Nanobody substitutions against a sigma-24 subunit

The nanobody covers a largely hydrophobic surface of helices, strands and loops on the RNA polymerase sigma-24 subunit from the Terrabacteria group. The complexes are computer models, and every binding outcome is a prediction drawn from them rather than a measurement.

Target sequence, possibly a single domain: MALLQRYMDAVARVDIDAMVELVREDVVLTMPPNPFWFTSRDAMFAFIRPNLDPASPMFVGHWRTLPVRVNGQLGMAGYLQRPGTSVFRAQLIDVLRIEDGRVAQITTFEPHLFPAFGLPMTL

Starting nanobody: QVQLVESGGGLVQAGGSLRLSCAASGFTISNADIHWYRQAPGKEREWVAAIRFFFGFTHYADSVKGRFTISRDNAKNTVYLQMNSLKPEDTAVYYCNVERPGGTGGLENYWGQGTQVTVSS

Predicted structure:
């Protein structure tokens, strides 16, 4: 729970250095149903950093997060406010496997699953 | 094997429109980020637009915002770049690029061979 809260807080404030420190170097990221995955922290952050950096032309906006349990595992529901808008819309669910106090695996799901967990589609 | 084939380029008058296509084979476009780049003679390759696999987010370079629209048709496994209000400075070879996680856990990039767009004044 404490690690989940730190993960959620780092995402919400877009603190990339904090996110990197919470994640193992050999983290596995999967994004079902996409058949491809990352197996290194460096590769994962190279892929996602352009979306998180406000100076990037691919910046997606600002985040809010809620905790969720998915089949007994800890998860985070992410809501995204696109630049120039006021509404936080359901964007993803990250399900975390934690080993030795750090995130070892992230499984990222699409937002169509939000209603199944009683989560609102907007904030 | 991954292949990307651009089409739809040609000669058009300033103020005109073209639609470029990037037909993909060997992967499903909804599983990858698709980018358009362009390169004018004597210049470095310039990023133009992207559509992300997750939720279909679209992004544009400032120089094309409001004039260009990227979209995809998953049934045809094809990404489009609709180019409106074309200017002579849009003249370039346009390239489709796929960026995705690879089987080795790294980031993979694939490029098409390009399609020429020429905008006359």
């Amino acid at each position: 729970m404490a690690l989940l809260q730190r993960y959620m807080d780092a995402v919400a404030r877009v603190d990339i250095d904090a996110m990197v420190e919470l994640v193992r170097e050999d983290v596995v990221l999967t994004m079902p149903p996409n058949p491809f995955w990352f197996t290194s922290r460096d590769a994962m952050f190279a892929f996602i950093r352009p979306n998180l950096d406000p100076a990037s032309p691919m910046f997606v906006g600002h985040w809010r997060t809620l905790p969720v349990r998915v089949n007994g595992q800890l998860g985070m529901a992410g809501y995204l406010q696109r630049p120039g808008t006021s509404v936080f819309r359901a964007q993803l669910i990250d399900v975390l496997r934690i080993e030795d106090g750090r995130v070892a695996q992230i499984t990222t799901f699409e937002p169509h699953l939000f209603p199944a967990f009683g989560l609102p589609m907007t904030l | 094997q991954v292949q990307l084939v651009e089409s739809g380029g040609g000669l058009v008058q300033a103020g005109g429109s073209l639609r470029l296509s990037c037909a993909a084979s060997g992967f499903t476009i909804s599983n990858a980020d698709i980018h358009w780049y362009r390169q004018a003679p004597g210049k470095e390759r310039e990023w133009v637009a992207a559509i992300r696999f997750f939720f279909g987010f679209t992004h544009y370079a400032d120089s094309v915002k409001g004039r260009f629209t990227i979209s995809r048709d998953n049934a045809k496994n094809t990404v489009y770049l609709q180019m409106n209000s074309l200017k002579p400075e849009d003249t370039a070879v346009y390239y489709c690029n796929v960026e995705r996680p690879g089987g080795t856990g790294g980031l993979e990039n694939y490029w098409g061979q390009g399609t020429q767009v020429t905008v006359s004044s």

Numbering runs sequentially along each chain, without an antibody scheme. All substitutions are in the nanobody. Each candidate is built on and compared with the parent sequence, the best design so far, and replaces it only if predicted to bind better.

1. Relative to the parent sequence, is L107W predicted to bind more tightly or more loosely? More loosely. In CDR3, both leucine and tryptophan lie against target F38 and F47, so the larger ring finds no new partner. Elsewhere, binder F55 gains target E110 while binder H35 loses target M58. The extra bulk may disturb the fit.

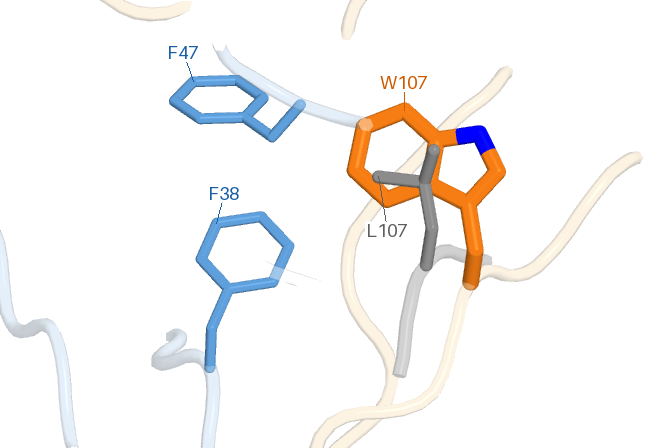
L107W beside target F38 and F47, with the old side chain gray, the new one orange and target residues blue. Throughout, dashed lines are the polar contacts of just the one model drawn; only those that persist from model to model count as bonds in the text.

2. Does N31L show enhanced predicted affinity? No, diminished. The CDR1 asparagine touches target N34 and P35, with a backbone hydrogen bond to N34. Leucine keeps the touch but the bond disappears, suggesting that this loop suits a polar neighbor.

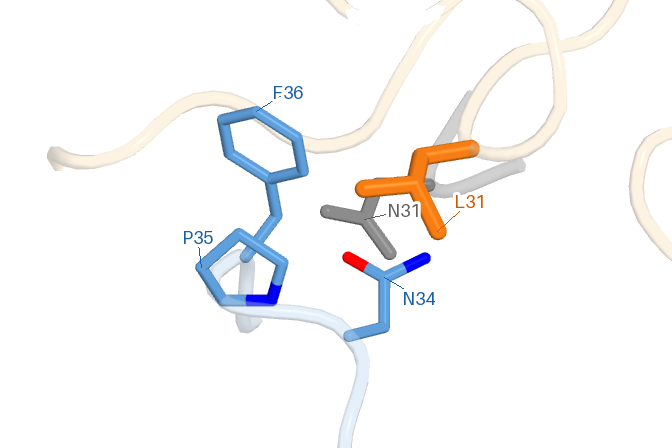
N31L with target N34, P35 and F36.

3. Can you tell whether F54G improves or worsens modeled binding? It worsens it greatly. The CDR2 phenylalanine rests on target T108, and with glycine the nanobody has no reliable placement. Losing the ring probably removes hydrophobic contact and loosens the loop.

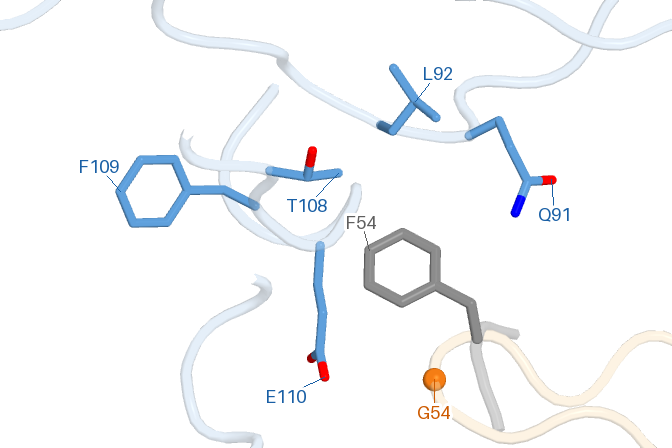
F54G near target Q91, L92 and T108.

4. Is F54L+R100N expected to be a tighter or a looser binder? Far looser. In the parent sequence, F54 meets target T108 and CDR3 residue R100 leans on target F36. The candidate yields no dependable complex. Both replacements are smaller and could leave gaps, but their effects cannot be separated.

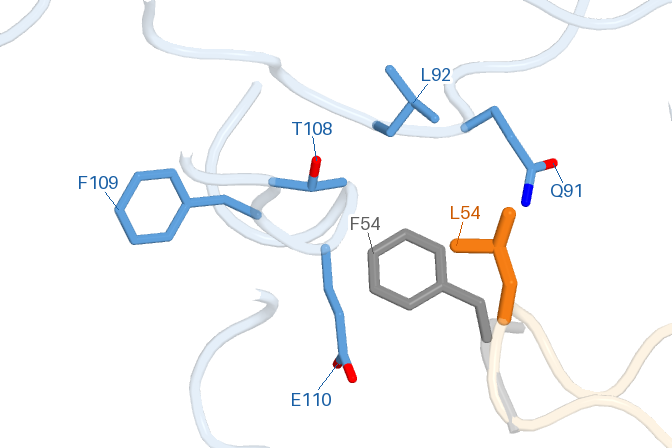
F54L laid onto the parent's pose, near target Q91, L92 and T108.

5. Does N31D+L107K raise computed affinity? No, it falls sharply. The original residues contact target N34 and P35, and F38 and F47, respectively, and the model cannot settle on a new arrangement. Lysine's charge seems ill suited to two phenylalanines, though the aspartate may also contribute.

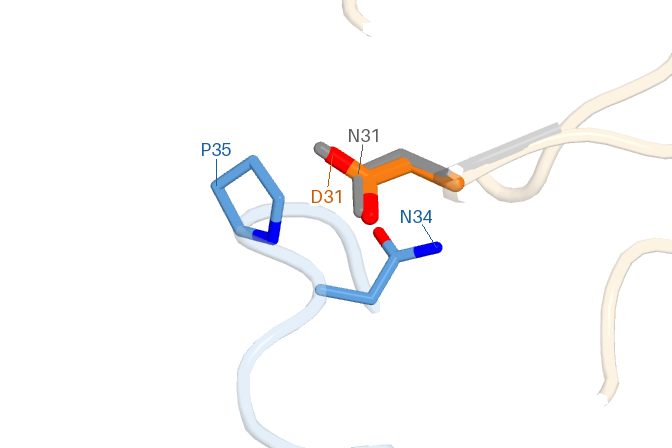
N31D laid onto the parent's pose, beside target N34 and P35.

6. Is R52K+G103P+G105D predicted to help or hurt binding? It hurts badly. In CDR2, R52 hydrogen-bonds to target N51 and contacts M58, while the two CDR3 glycines skim the target around W37. No trustworthy complex emerges. Replacing flexible glycines could distort CDR3, but no single substitution can be blamed.

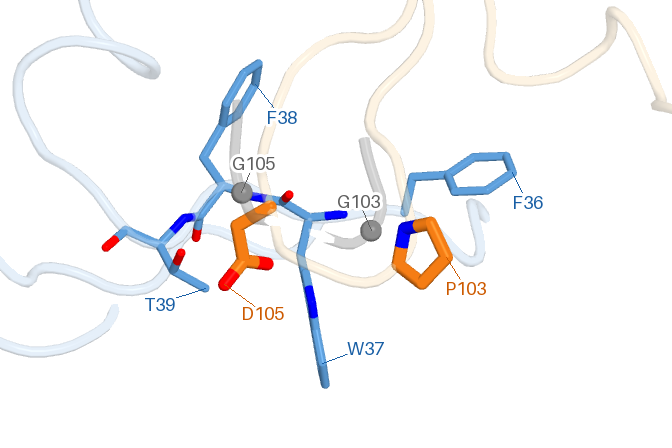
G105D and G103P laid onto the parent's pose, near target W37, F38 and T39.

7. Does R52N+F55L bind more tightly or more loosely in the model? Neither; it roughly matches the parent sequence, which stays. Asparagine keeps the hydrogen bond to target N51 but gives up M58, which binder A50 now reaches. Leucine at 55 retains target Q91 and trades P111 for V60. These exchanges may offset one another.

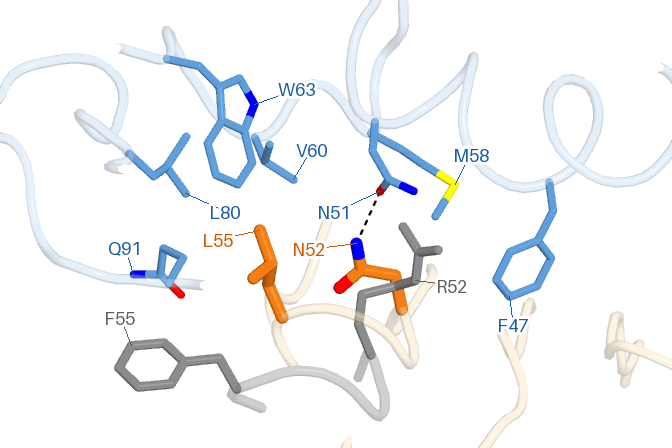
F55L and R52N with target N51, M58, V60 and Q91.

8. Does R52A enhance predicted affinity? Yes, and it becomes the parent sequence. Alanine gives up the hydrogen bond to target N51 and only grazes M58, while binder A50 gains contact with that methionine. Several other contacts fade, so contacts alone do not explain the gain. Removing a long, charged side chain from a hydrophobic patch may be worth more than the bond.

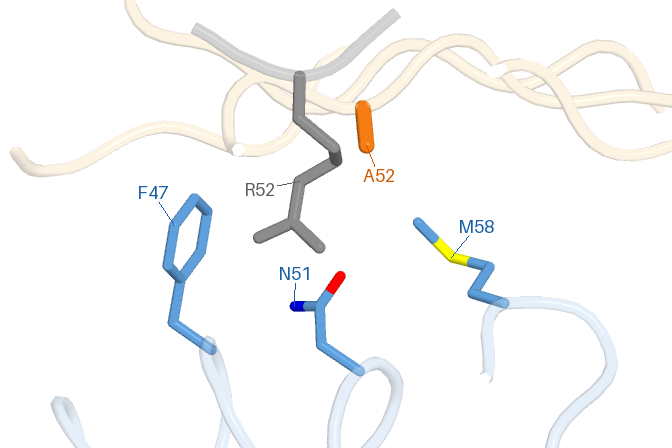
R52A with target F47, N51 and M58.

9. Would I34T+E99V be expected to improve or worsen binding? It improves it, and both are carried forward. Position 34 in CDR1 has no lasting target contact either way. In CDR3, glutamate only brushes target F47, whereas valine sits against it, a plausibly better match for an aromatic ring. Binder F54 also shifts toward target W63 and L92, and binder L107 reaches target A43. Neither substitution is tested alone.

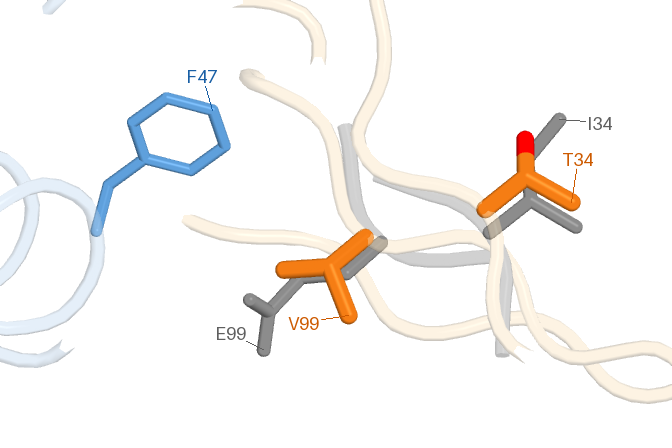
E99V and I34T with target F47.

10. Is A50V+G103W a tighter or a looser binder by prediction? Much looser. A50 in CDR2 lies against target M58, and G103 just reaches target W37. With both enlarged, the model finds no convincing placement. Crowding at either site is a possible cause.

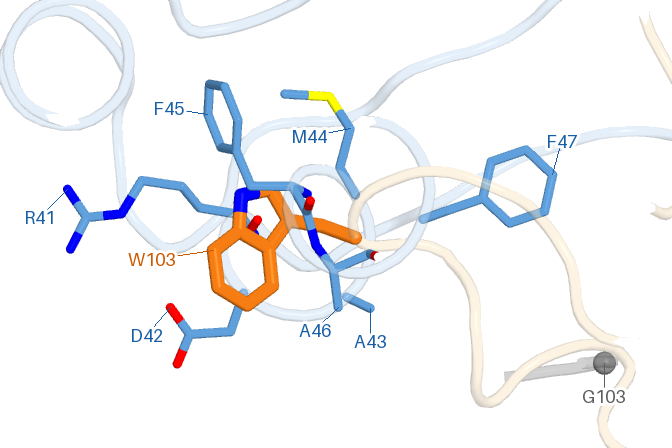
G103W laid onto the parent's pose, near target D42, A43, A46 and F47.

11. Does F55N show enhanced computed affinity? No, it is greatly diminished. The phenylalanine covers target Q91 and P111, and asparagine leaves the binding geometry unresolved. Since leucine was tolerated here alongside R52N, the position appears to need hydrophobic bulk, though not necessarily a ring.

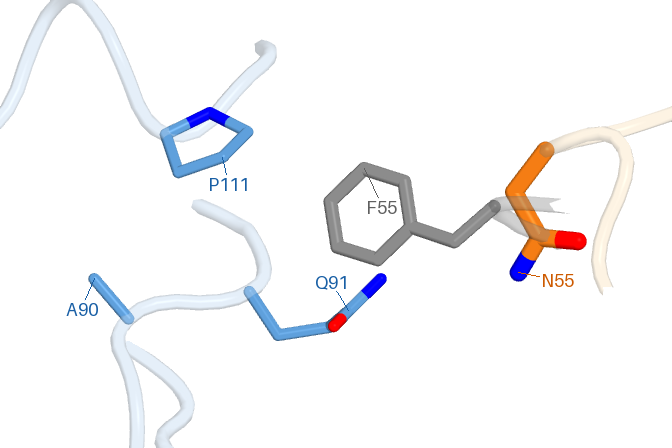
F55N with target A90, Q91 and P111.

12. Can you say whether F54Q+G103P improves or worsens modeled binding? It worsens it greatly. F54 nestles against target W63, Q91 and L92, while glutamine reaches only M31. Proline at 103 loses glycine's faint touch on target W37. A polar amide probably substitutes poorly for the ring, echoing the earlier losses at 54, although proline may share the blame.

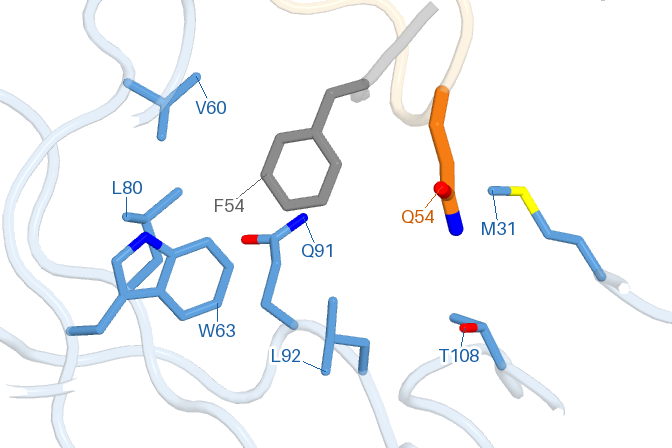
F54Q with target M31, W63, Q91 and L92.

13. Is P101V+G103Y+G105K predicted to bind more tightly or more loosely? More tightly, and all three enter the parent sequence. Valine keeps proline's contacts with target F36 and F38 and adds F47. Lysine lies along target S40, tyrosine finds no steady partner, and CDR3's backbone hydrogen bonds to target T39 disappear. Binder F53, F55 and F57 pick up target F38, L92 and Q91, respectively. Better hydrophobic packing may outweigh the lost bonds, but the credit belongs to the set.

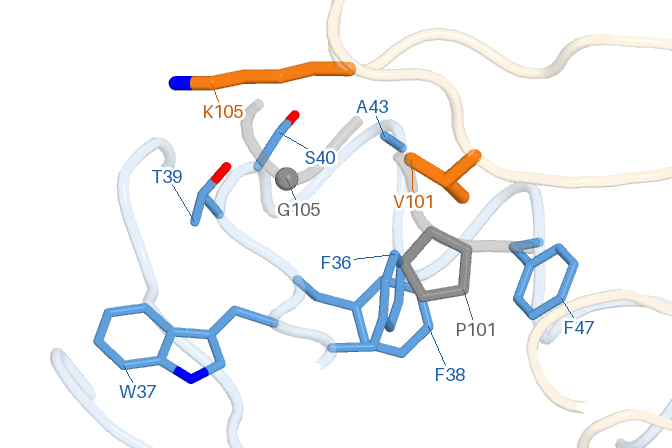
P101V and G105K with target F36, F38, S40 and F47.

14. Does F57Y+K105G enhance expected affinity? No, it reduces it. In CDR2, tyrosine keeps target L80, R82 and Q91 and adds a hydrogen bond to Q91, but loses V60. Glycine at 105 gives up the close contact with target S40. Either loss could matter, and the new bond does not appear to compensate.

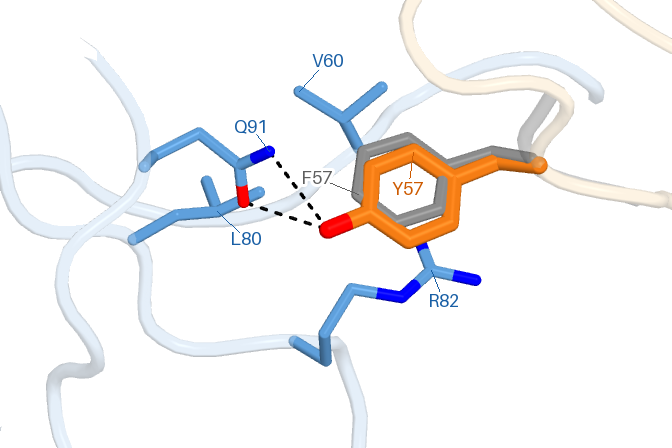
F57Y with target V60, L80, R82 and Q91.

15. Does N31G+F57R improve or worsen predicted binding? It worsens it severely. Glycine loses asparagine's hydrogen bond to target N34. Arginine keeps target V60 and bonds to Q91 but leaves L80 and R82, perhaps repelled by the latter's like charge. Binder F54 also slips off target V60 and W63. Both substitutions may contribute.

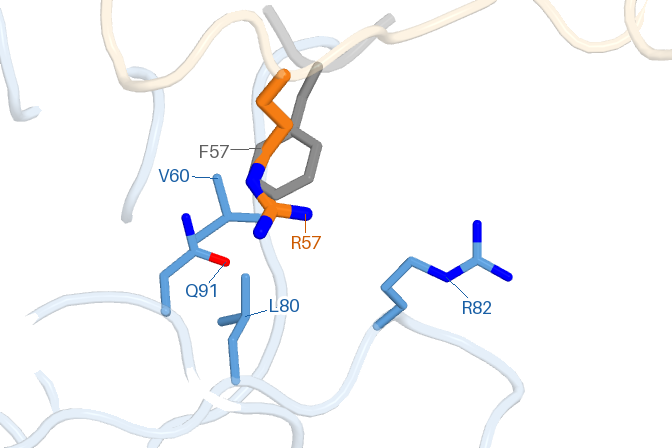
F57R with target V60, L80, R82 and Q91.

16. Is D33Y+A50F+F55N computed to be a tighter or a looser binder? Far looser. In the parent sequence, CDR1 residue D33 touches target F47 and M58, A50 touches M58, and F55 touches Q91 and L92. No credible complex forms. F55N was already damaging alone, so this says little about the two added rings.

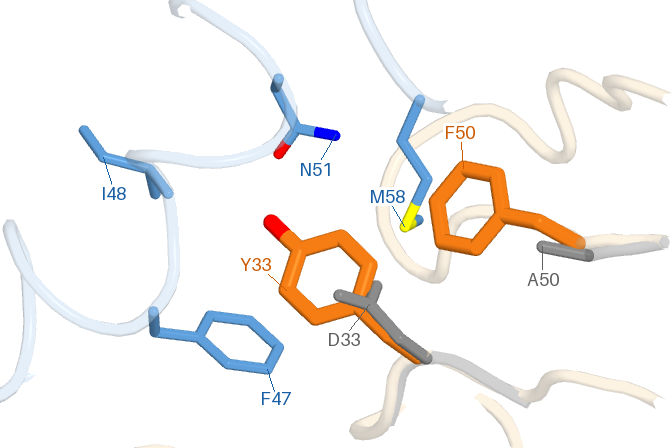
D33Y and A50F laid onto the parent's pose, near target F47, N51 and M58.

17. Does D33Y alone raise modeled affinity? No, it drops steeply. The short aspartate fits against target F47 and M58, and tyrosine leaves the nanobody without a dependable placement. Even with hydrophobic neighbors, there seems to be too little room for a ring.

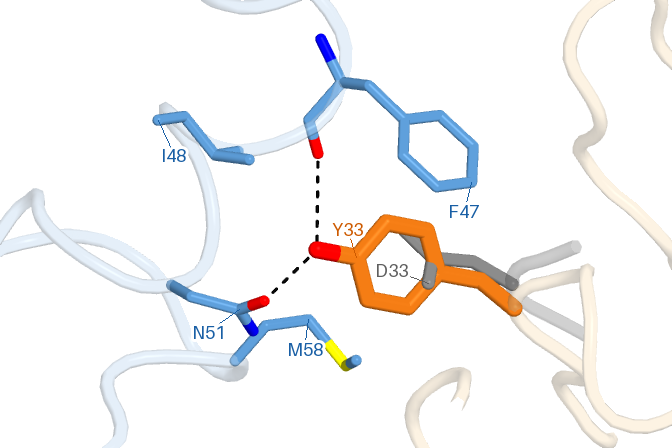
D33Y with target F47, I48, N51 and M58.

18. Is K105H expected to improve or worsen binding? Neither; it looks neutral, and lysine stays. Histidine gives up target S40 and only grazes A43, which suggests that lysine's contact contributes little.

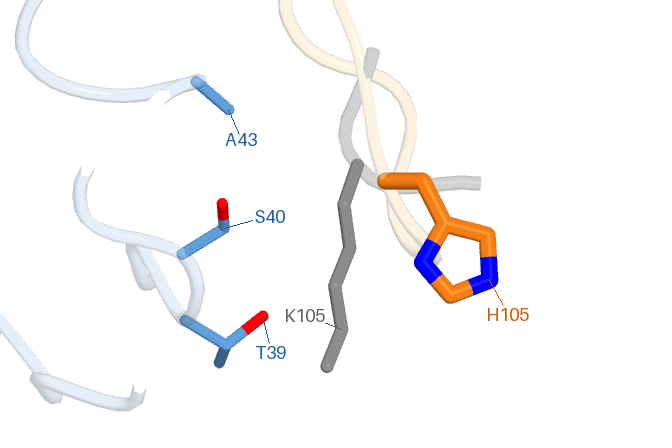
K105H with target T39, S40 and A43.

The best design is candidate 13, which carries I34T+R52A+E99V+P101V+G103Y+G105K. It has a confidently modeled interface and is predicted to bind far better than the starting nanobody.

Final sequence: QVQLVESGGGLVQAGGSLRLSCAASGFTISNADTHWYRQAPGKEREWVAAIAFFFGFTHYADSVKGRFTISRDNAKNTVYLQMNSLKPEDTAVYYCNVVRVGYTKGLENYWGQGTQVTVSS

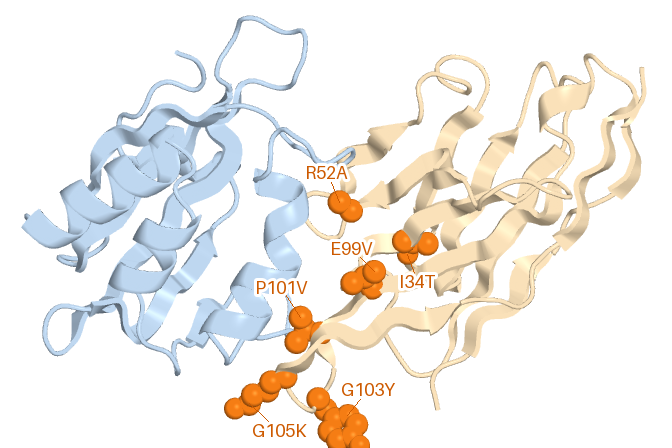
The final complex, with the target pale blue, the binder pale orange and side chains that differ from the start as orange spheres.

The predictions favor hydrophobic coverage of two target patches. Binder F54, F55 and F57 cover the one formed by target V60, W63, L80, Q91 and L92. Phenylalanine fares best at 54 and 57, while leucine may serve at 55. The other, target F36, F38 and F47, takes binder F53 and moderately sized aliphatic residues such as V101 and L107.

Around target M58, the models favor small side chains at binder 33, 50 and 52, with binder H35 and H59 alongside. They also favor asparagine at 31, bonded to target N34, and accept lysine or histidine at 105. They disfavor large rings at 33 and 107, polar replacements for the CDR2 phenylalanines, and trading hydrophobic fit for an extra hydrogen bond.